The target is the purine-binding chemotaxis protein CheW from a Clostridiales bacterium.

Target sequence: MDNVNQFIVFKVGREEYAIPILKVNEIIRLKGIEITKVPNTQKYITGIINLRGEVIPVLDMRLRFHMPQKPLDDDHRIIIVTVKDKTIGFLVDSVSEVAHIAEEDISDPPEEIYDINTKYIVGVAKHKDRIFIIIDIDLIVEDRPEPELL

Starting binder sequence: RSDYSLTLRARVRPDVALQEATLRRDGRELVLRFDRLLTPEEAKAKLLSAAIRGDGDFSSLEDDDGDLDLRADIRLENAPPSEAYDIIAAFARR

Predicted starting complex, target first:
Amino acid sequence: MDNVNQFIVFKVGREEYAIPILKVNEIIRLKGIEITKVPNTQKYITGIINLRGEVIPVLDMRLRFHMPQKPLDDDHRIIIVTVKDKTIGFLVDSVSEVAHIAEEDISDPPEEIYDINTKYIVGVAKHKDRIFIIIDIDLIVEDRPEPELL
Amino acid sequence: RSDYSLTLRARVRPDVALQEATLRRDGRELVLRFDRLLTPEEAKAKLLSAAIRGDGDFSSLEDDDGDLDLRADIRLENAPPSEAYDIIAAFARR
């Protein structure tokens, strides 16, 4: 497994989160993009987009993190990633930077926030007096109640 | 102040990463090419950083040969020339 030191940093609510840049396929602005609502999906799936003919589900990260939704604005971005061979878009409040974070600046999550319902949090990083919550994107999308096929 | 269209690109192959910056203004085009050996992570970090700084789009697409085509598309409206040149300079740094 590659030792990844570069992260994309993004905001959801008041907190900053980070994922490895090697997981990122695209970052797109919402201008000119229509998110089409889809009934009967997981609560954090806010809809789908059509990107060059490919239909991509969009996960609202505020809903995934149990935060109230925010009206869409010009700072919102969709981060396109591949999770278990599926292409998924993460709707985030904004994208801050690409950060190099040394391994020694990453620590395990504090036990106070370590929870089976937040198993996707895999680290906490300090960088330039900021704290980034490291997310494992392979763990952020929950399996369906009948997890036979995806 | 002018409107600019800036395209930054890296085509990543096992041994060589080919990098380009294409700047367009008023129908004129300037192409700058940078021959440097970059890892896929280094190239992606540069393109992502540029896209974020320029409030643009980033994409990573596989071509027919299986090589990665990394691209940042940045549009600067009513911007000083230094804004475009600073993004290009950061992209060109080692």
């Amino acid at each position: 497994m590659d030792n990844v030191n570069q992260f994309i940093v993004f905001k959801v609510g008041r907190e900053e989160y980070a994922i490895p840049i090697l997981k990122v396929n695209e970052i797109i602005r919402l201008k000119g993009i229509e998110i089409t609502k889809v009934p009967n999906t997981q609560k954090y799936i806010t809809g789908i987009i059509n990107l060059r003919g490919e239909v991509i589900p969009v996960l609202d990260m505020r809903l995934r993190f149990h935060m109230p939704q925010k009206p869409l604005d010009d700072d919102h971005r969709i981060i396109i990633v591949t999770v278990k061979d599926k292409t998924i878009g993460f709707l985030v409040d904004s994208v801050s930077e690409v950060a190099h974070i040394a391994e020694e600046d990453i620590s395990d999550p504090p036990e106070e926030i370590y929870d089976i319902n937040t198993k996707y949090i895999v680290g906490v990083a300090k960088h330039k007096d900021r704290i980034f919550i490291i997310i494992d994107i392979d763990l952020i999308v929950e399996d369906r109640p009948e997890p036979e096929l995806l | 102040r002018s409107d600019y269209s800036l395209t930054l690109r890296a085509r990543v192959r096992p041994d060589v990463a080919l990098q380009e910056a294409t700047l367009r203004r008023d129908g004129r085009e300037l192409v700058l090419r940078f021959d440097r050996l970059l890892t896929p992570e280094e190239a992606k970090a540069k393109l992502l950083s540029a896209a974020i700084r320029g409030d643009g789009d980033f994409s990573s697409l596989e071509d027919d040969d299986g090589d990665l085509d990394l691209r940042a598309d940045i549009r600067l409206e009513n911007a000083p020339p230094s804004e475009a040149y600073d993004i290009i300079a950061a992209f060109a740094r080692r």

Every structure and binding outcome here is a computed prediction, with no measurement behind it.

The first round puts K44V, F58N and S60M into the starting binder, which is the incumbent until a variant beats it. Its helical Lys44 hydrogen-bonds to the backbone of target Ile21 and Val24. Its strand residues Phe58 and Ser60 pair backbone to backbone with target Ile27 and Asn25, and Phe58 also lies against Asn25 and Glu26. Do these substitutions give better predicted affinity than the incumbent has?

No, far poorer, and no reliable bound arrangement emerges. Valine cannot donate lysine's side-chain hydrogen bonds and asparagine lacks an aromatic ring, though neither loss is tested alone.

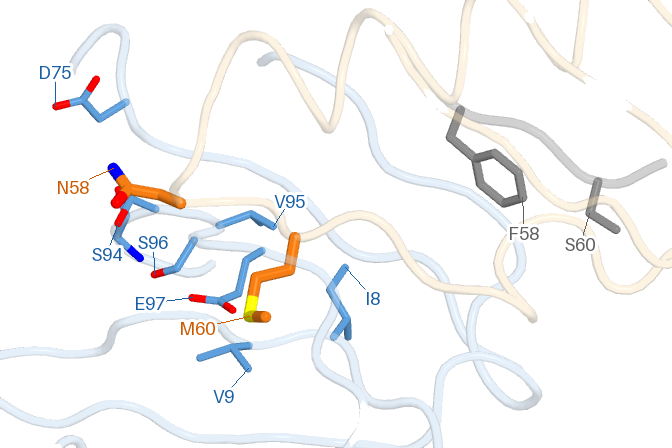
F58N and S60M are overlaid on the incumbent's pose near target Ile8, Val95 and Glu97, with old side chains gray, new ones orange and target residues blue. The close-ups each come from a single predicted structure, whose polar contacts are dashed; only those that persist from model to model count as bonds in the text.

The binder's helical Leu48 nestles against target Ile21, Ile27 and Val98, while Phe58 covers Asn25 and Glu26. If the binder carried L48K and F58L, would its predicted binding get stronger?

No, it would weaken greatly, leaving the complex uncertain. Lysine brings a charge to a hydrophobic patch, which is probably costly, and leucine may replace the flat ring poorly.

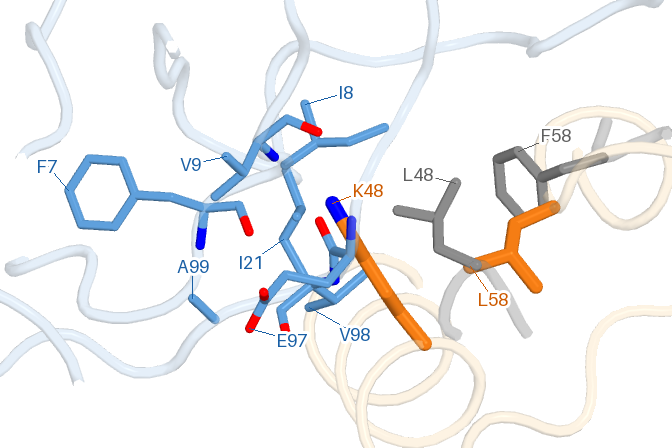
L48K and F58L are overlaid on the incumbent's pose beside target Ile8, Ile21 and Val98.

E41D and S49F both alter the binder's helix. Glu41 hydrogen-bonds to the backbone of target Asn5 and Gln6 and rests against Gln6, Ile21 and Leu22, whereas Ser49 only grazes Val98. Is the target held more firmly in the model?

No, much less firmly, with no trustworthy placement. Aspartate may be too short to reach glutamate's partners, or phenylalanine may crowd the interface.

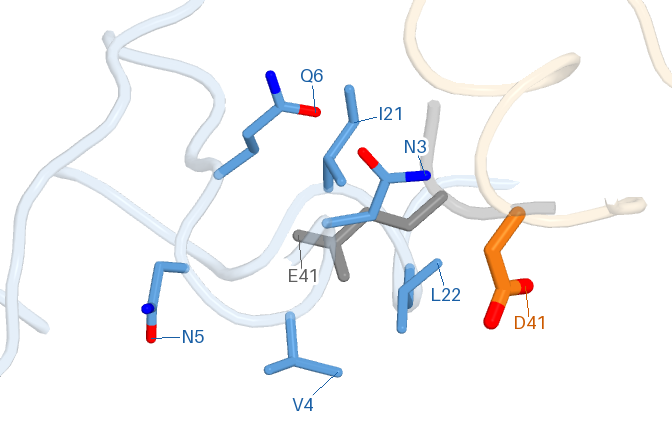
E41D is shown with target Asn5, Gln6, Ile21 and Leu22.

The next round combines E41D, L48P and I52Q. Binder Glu41 lies by target Gln6 and Leu48 by Ile21, Ile27 and Val98, while Ile52, a helical turn further on, contacts Ile8, Val95 and Glu97. Is this variant predicted to bind more tightly than the incumbent?

No, binding is far weaker and its geometry unresolved. Proline tends to break helices and glutamine makes a nonpolar contact polar, so either could add to any cost of shortening Glu41.

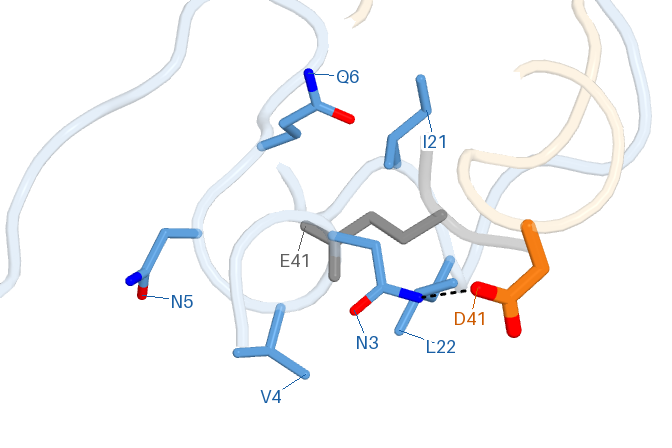
E41D appears among target Asn5, Gln6, Ile21 and Leu22.

The binder's loop residue Asp55 forms salt bridges with target Arg29 and Arg77, and strand residues Phe58 and Ser59 both touch Glu26. Do D55E, F58Y and S59D improve computed affinity?

No, it is much poorer, and the binder finds no convincing position. Asp59 may repel the target's Glu26, although the longer acid at 55 or the added hydroxyl at 58 could also be responsible.

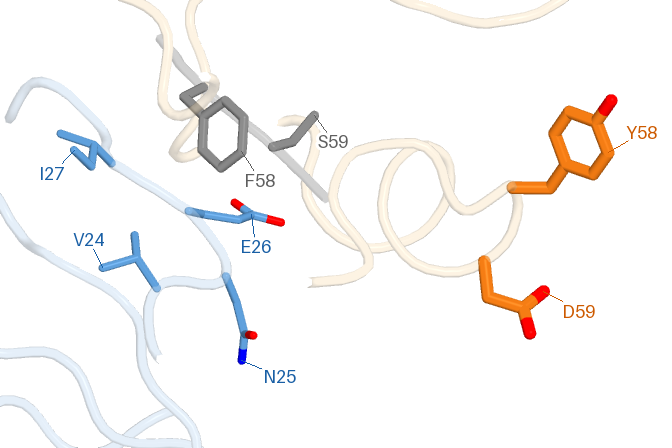
F58Y and S59D are overlaid on the incumbent's pose along target Val24 to Ile27.

Binder Ser49 brushes target Val98, and Asp55 pairs with Arg29 and Arg77. With S49L and D55E, would modelled binding strengthen?

No, it would weaken sharply, with no dependable complex. Glutamate keeps the charge, but its extra length may spoil the salt bridges. Leucine at 49 is an equally possible cause.

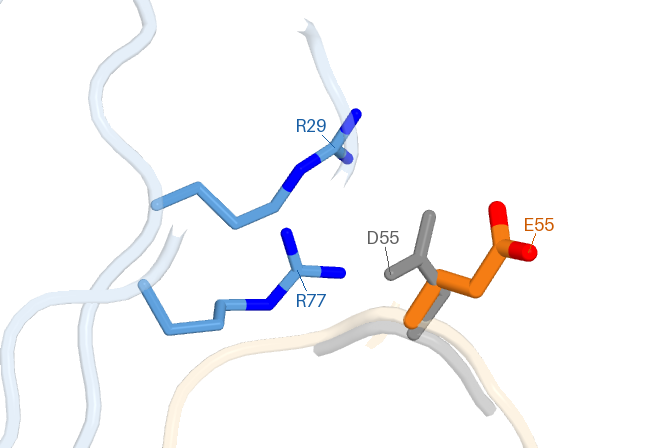
D55E is drawn with target Arg29 and Arg77.

L48N and S49T change neighbors on the binder's helix, one set against target Ile21, Ile27 and Val98, the other just reaching Val98. Do they leave the target more firmly bound in the prediction?

No, far less firmly, and the docking is uncertain. Asparagine's polar amide seems a poor match for those hydrocarbon side chains, though threonine's part is unknown.

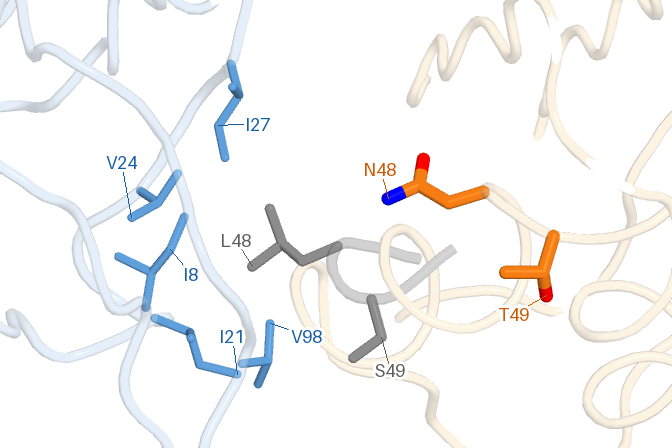
L48N and S49T are overlaid on the incumbent's pose near target Ile21, Ile27 and Val98.

Binder Leu48 and Ile52 together cover a patch that includes target Ile8, Ile21, Ile27 and Val95, with Ser49 at its edge by Val98. Is the L48W, S49N and I52V variant expected to bind more tightly?

No, much more weakly, without a credible binding mode. Positions 48 and 52 stay hydrophobic, so shape may matter too: tryptophan could overfill its space while valine leaves a gap.

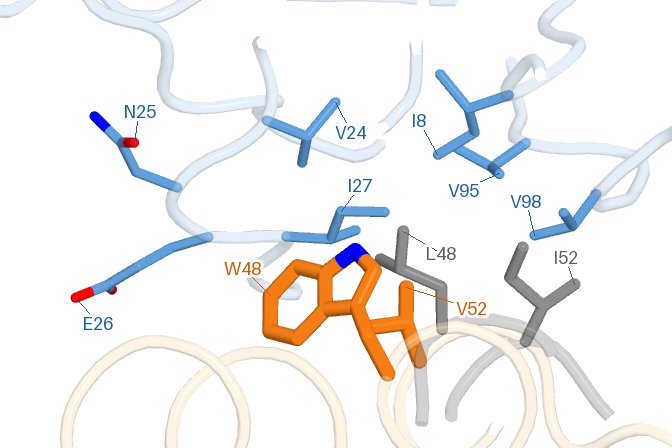
L48W and I52V are overlaid on the incumbent's pose with target Ile8, Ile27, Val95 and Val98.

The binder's loop residues Arg1 and Leu18 have no lasting contact with the target, and Ser49 skims Val98. Do R1G, L18D and S49E give better predicted affinity?

Yes, better affinity, and this variant becomes the incumbent. Glu49 settles against target Val98, presumably using the nonpolar stem of its longer side chain. Binder Asp57 gains contact with Ile28 and Phe58 with Val24, while Glu41 loses its hydrogen bond to the Gln6 backbone and Ala45 leaves Gln6. Gly1 and Asp18 stay clear of the target but could act through the fold, so Glu49 cannot take sole credit.

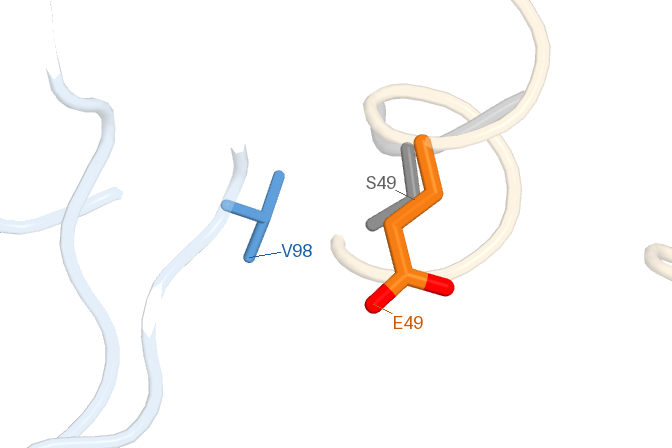
S49E is shown beside target Val98.

In this incumbent, Glu41 rests on target Gln6, Ile21 and Leu22, and Glu49 on Val98. If it carried E41S and E49A, would predicted binding get stronger?

No, it would weaken. Ser41 hydrogen-bonds to Gln6 but gives up the packing, and Ala49 hardly reaches Val98. The binder's Asp57 and Phe58 also lose their new contacts with Ile28 and Val24. The shorter side chains probably cover too little surface.

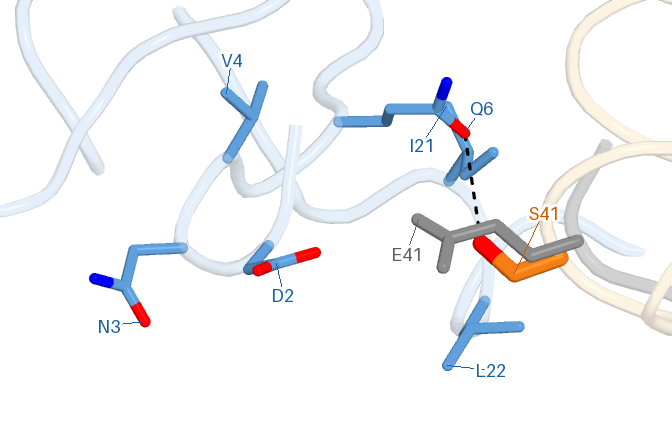
E41S is drawn with target Gln6, Ile21 and Leu22.

E41R replaces that same binder glutamate beside target Gln6, Ile21 and Leu22. D57N changes a strand residue that touches Ile28 and hydrogen-bonds to the Arg29 backbone. Is the target bound more firmly in the model?

Yes, more firmly, and both substitutions are carried forward. Asn57 keeps aspartate's contacts, Arg41 retains only Gln6, and binder Leu48 lets go of Val98. These contacts do not explain the gain. The shift toward positive charge may suit nearby target acids such as Asp2, but neither substitution is isolated.

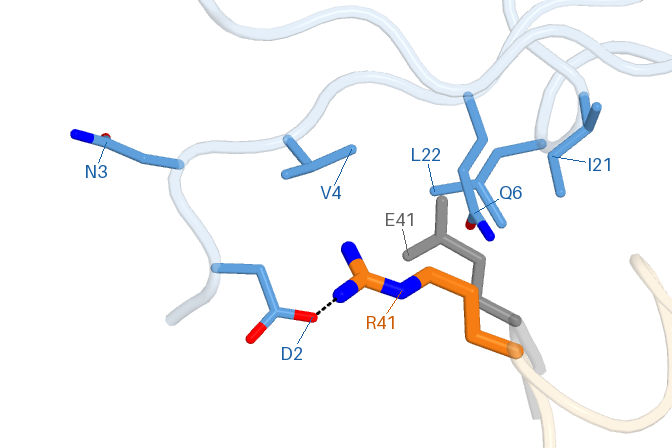
E41R appears with target Asp2, Gln6, Ile21 and Leu22.

Binder Leu48 now contacts target Ile8, Ile21 and Ile27, and Ile52 contacts Val95 and Glu97. Asp55 bridges Arg29 and Arg77, with a backbone hydrogen bond to Arg29. Does the L48V, I52H and D55Y variant bind more tightly by prediction?

No, far more weakly, and it cannot be placed reliably. Tyrosine removes the charge the arginines pair with, while smaller valine and more polar histidine probably loosen the helix's fit.

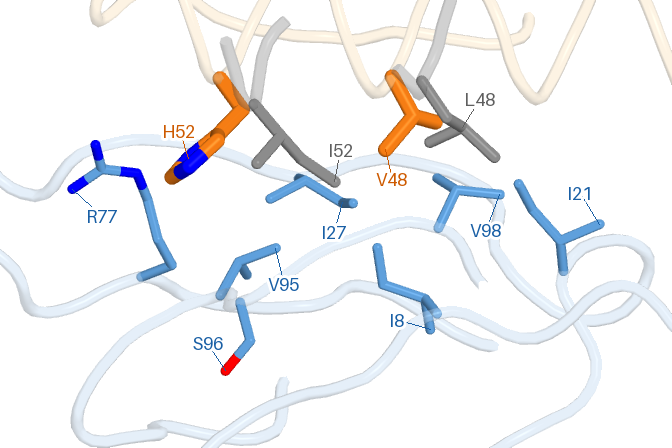
L48V and I52H are shown near target Ile8, Ile21, Ile27 and Val95.

Binder Arg41 leans on target Gln6, Leu48 on the isoleucine cluster, and Asp55 pairs with Arg29 and Arg77. Do R41V, L48D and D55W improve computed affinity?

No, it is far poorer, with no well-defined complex. An acid now faces the hydrophobic patch and a large neutral ring faces the arginines, both likely mismatches. Valine may also fall short of Gln6.

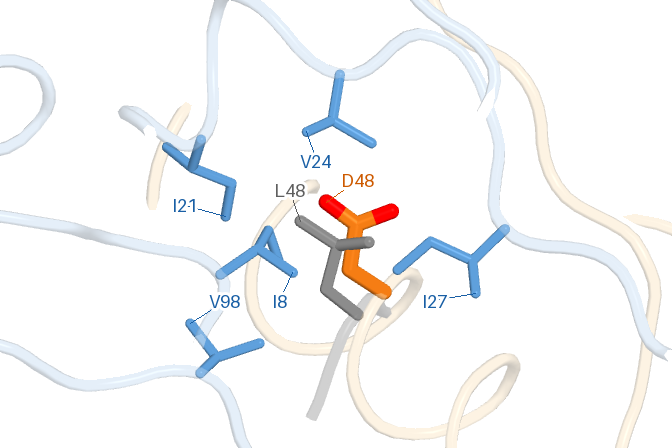
L48D is drawn among target Ile8, Ile21, Val24 and Ile27.

Binder Lys44 lies along target Ile21 and hydrogen-bonds to the backbone there and at Val24. Glu49 touches Val98 and, in this incumbent, hydrogen-bonds to His100. Would K44W and E49F strengthen predicted binding?

No, they would weaken it greatly, leaving the binder's position in doubt. The bulky rings probably cannot reproduce those hydrogen bonds and may crowd the helix away.

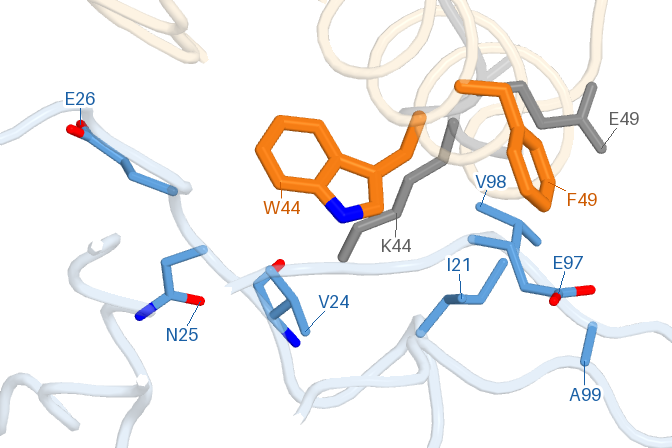
K44W and E49F are overlaid on the incumbent's pose near target Ile21, Val24 and Val98.

K44P, E49I and L61F replace the binder's contact with the backbone of target Ile21 and Val24, its contact with Val98 and His100, and a strand leucine resting on Arg52. Is the target expected to be held more firmly?

No, much less firmly, and no convincing complex results. Proline removes lysine's amine and may kink the helix, and isoleucine cannot hydrogen-bond to His100. The effect of Phe61 cannot be separated from these.

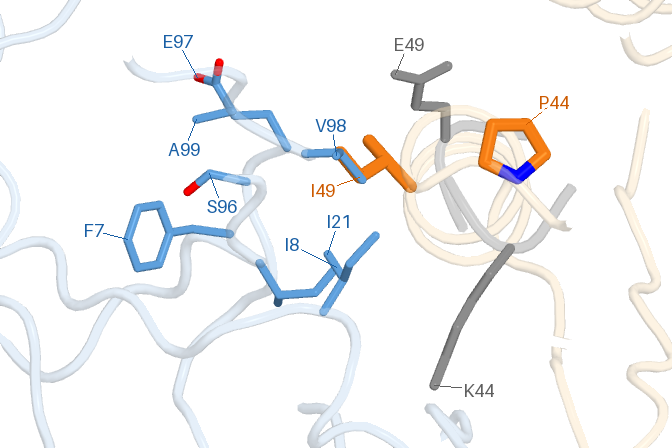
K44P and E49I are overlaid on the incumbent's pose near target Ile8, Ile21 and Val98.

The best design overall carries R1G, L18D, E41R, S49E and D57N. It has a confidently modelled interface and is predicted to bind far better than the starting binder.

Final binder sequence: GSDYSLTLRARVRPDVADQEATLRRDGRELVLRFDRLLTPREAKAKLLEAAIRGDGNFSSLEDDDGDLDLRADIRLENAPPSEAYDIIAAFARR

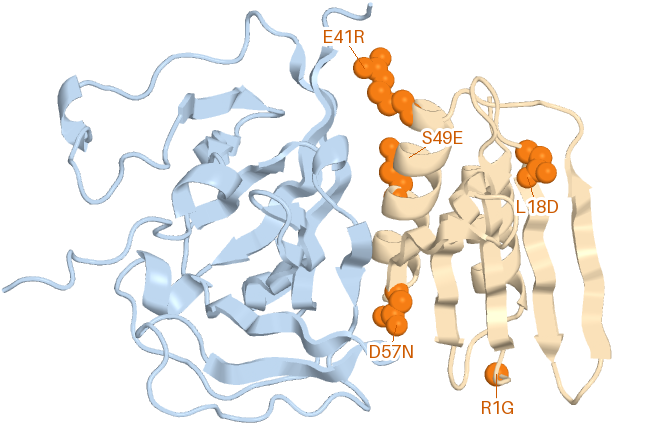
The whole final complex shows the target in pale blue, the binder in pale orange and the side chains that differ from the start as orange spheres.

Because substitutions always come in groups, preferences at single positions remain inferences. The predictions favor a binder helix that sets medium-sized aliphatic side chains, Leu48 and Ile52, against target Ile8, Ile21, Ile27 and Val95. Long polar residues flank them: Arg41 by Gln6, Lys44 bonding to the Ile21 and Val24 backbone, and Glu49 reaching Val98 and His100. They also favor a short acid at binder position 55 for target Arg29 and Arg77, followed by a strand in which Asn57 meets Ile28 and Arg29, Phe58 and Ser60 pair with Ile27 and Asn25, and Leu61 rests on Arg52.

The modelled results argue against charged, polar or resized side chains at binder positions 48 and 52, proline in the helix, short residues at 41, bulky hydrophobic ones at 49, an acid facing target Glu26, and replacing Lys44, Asp55 or Phe58.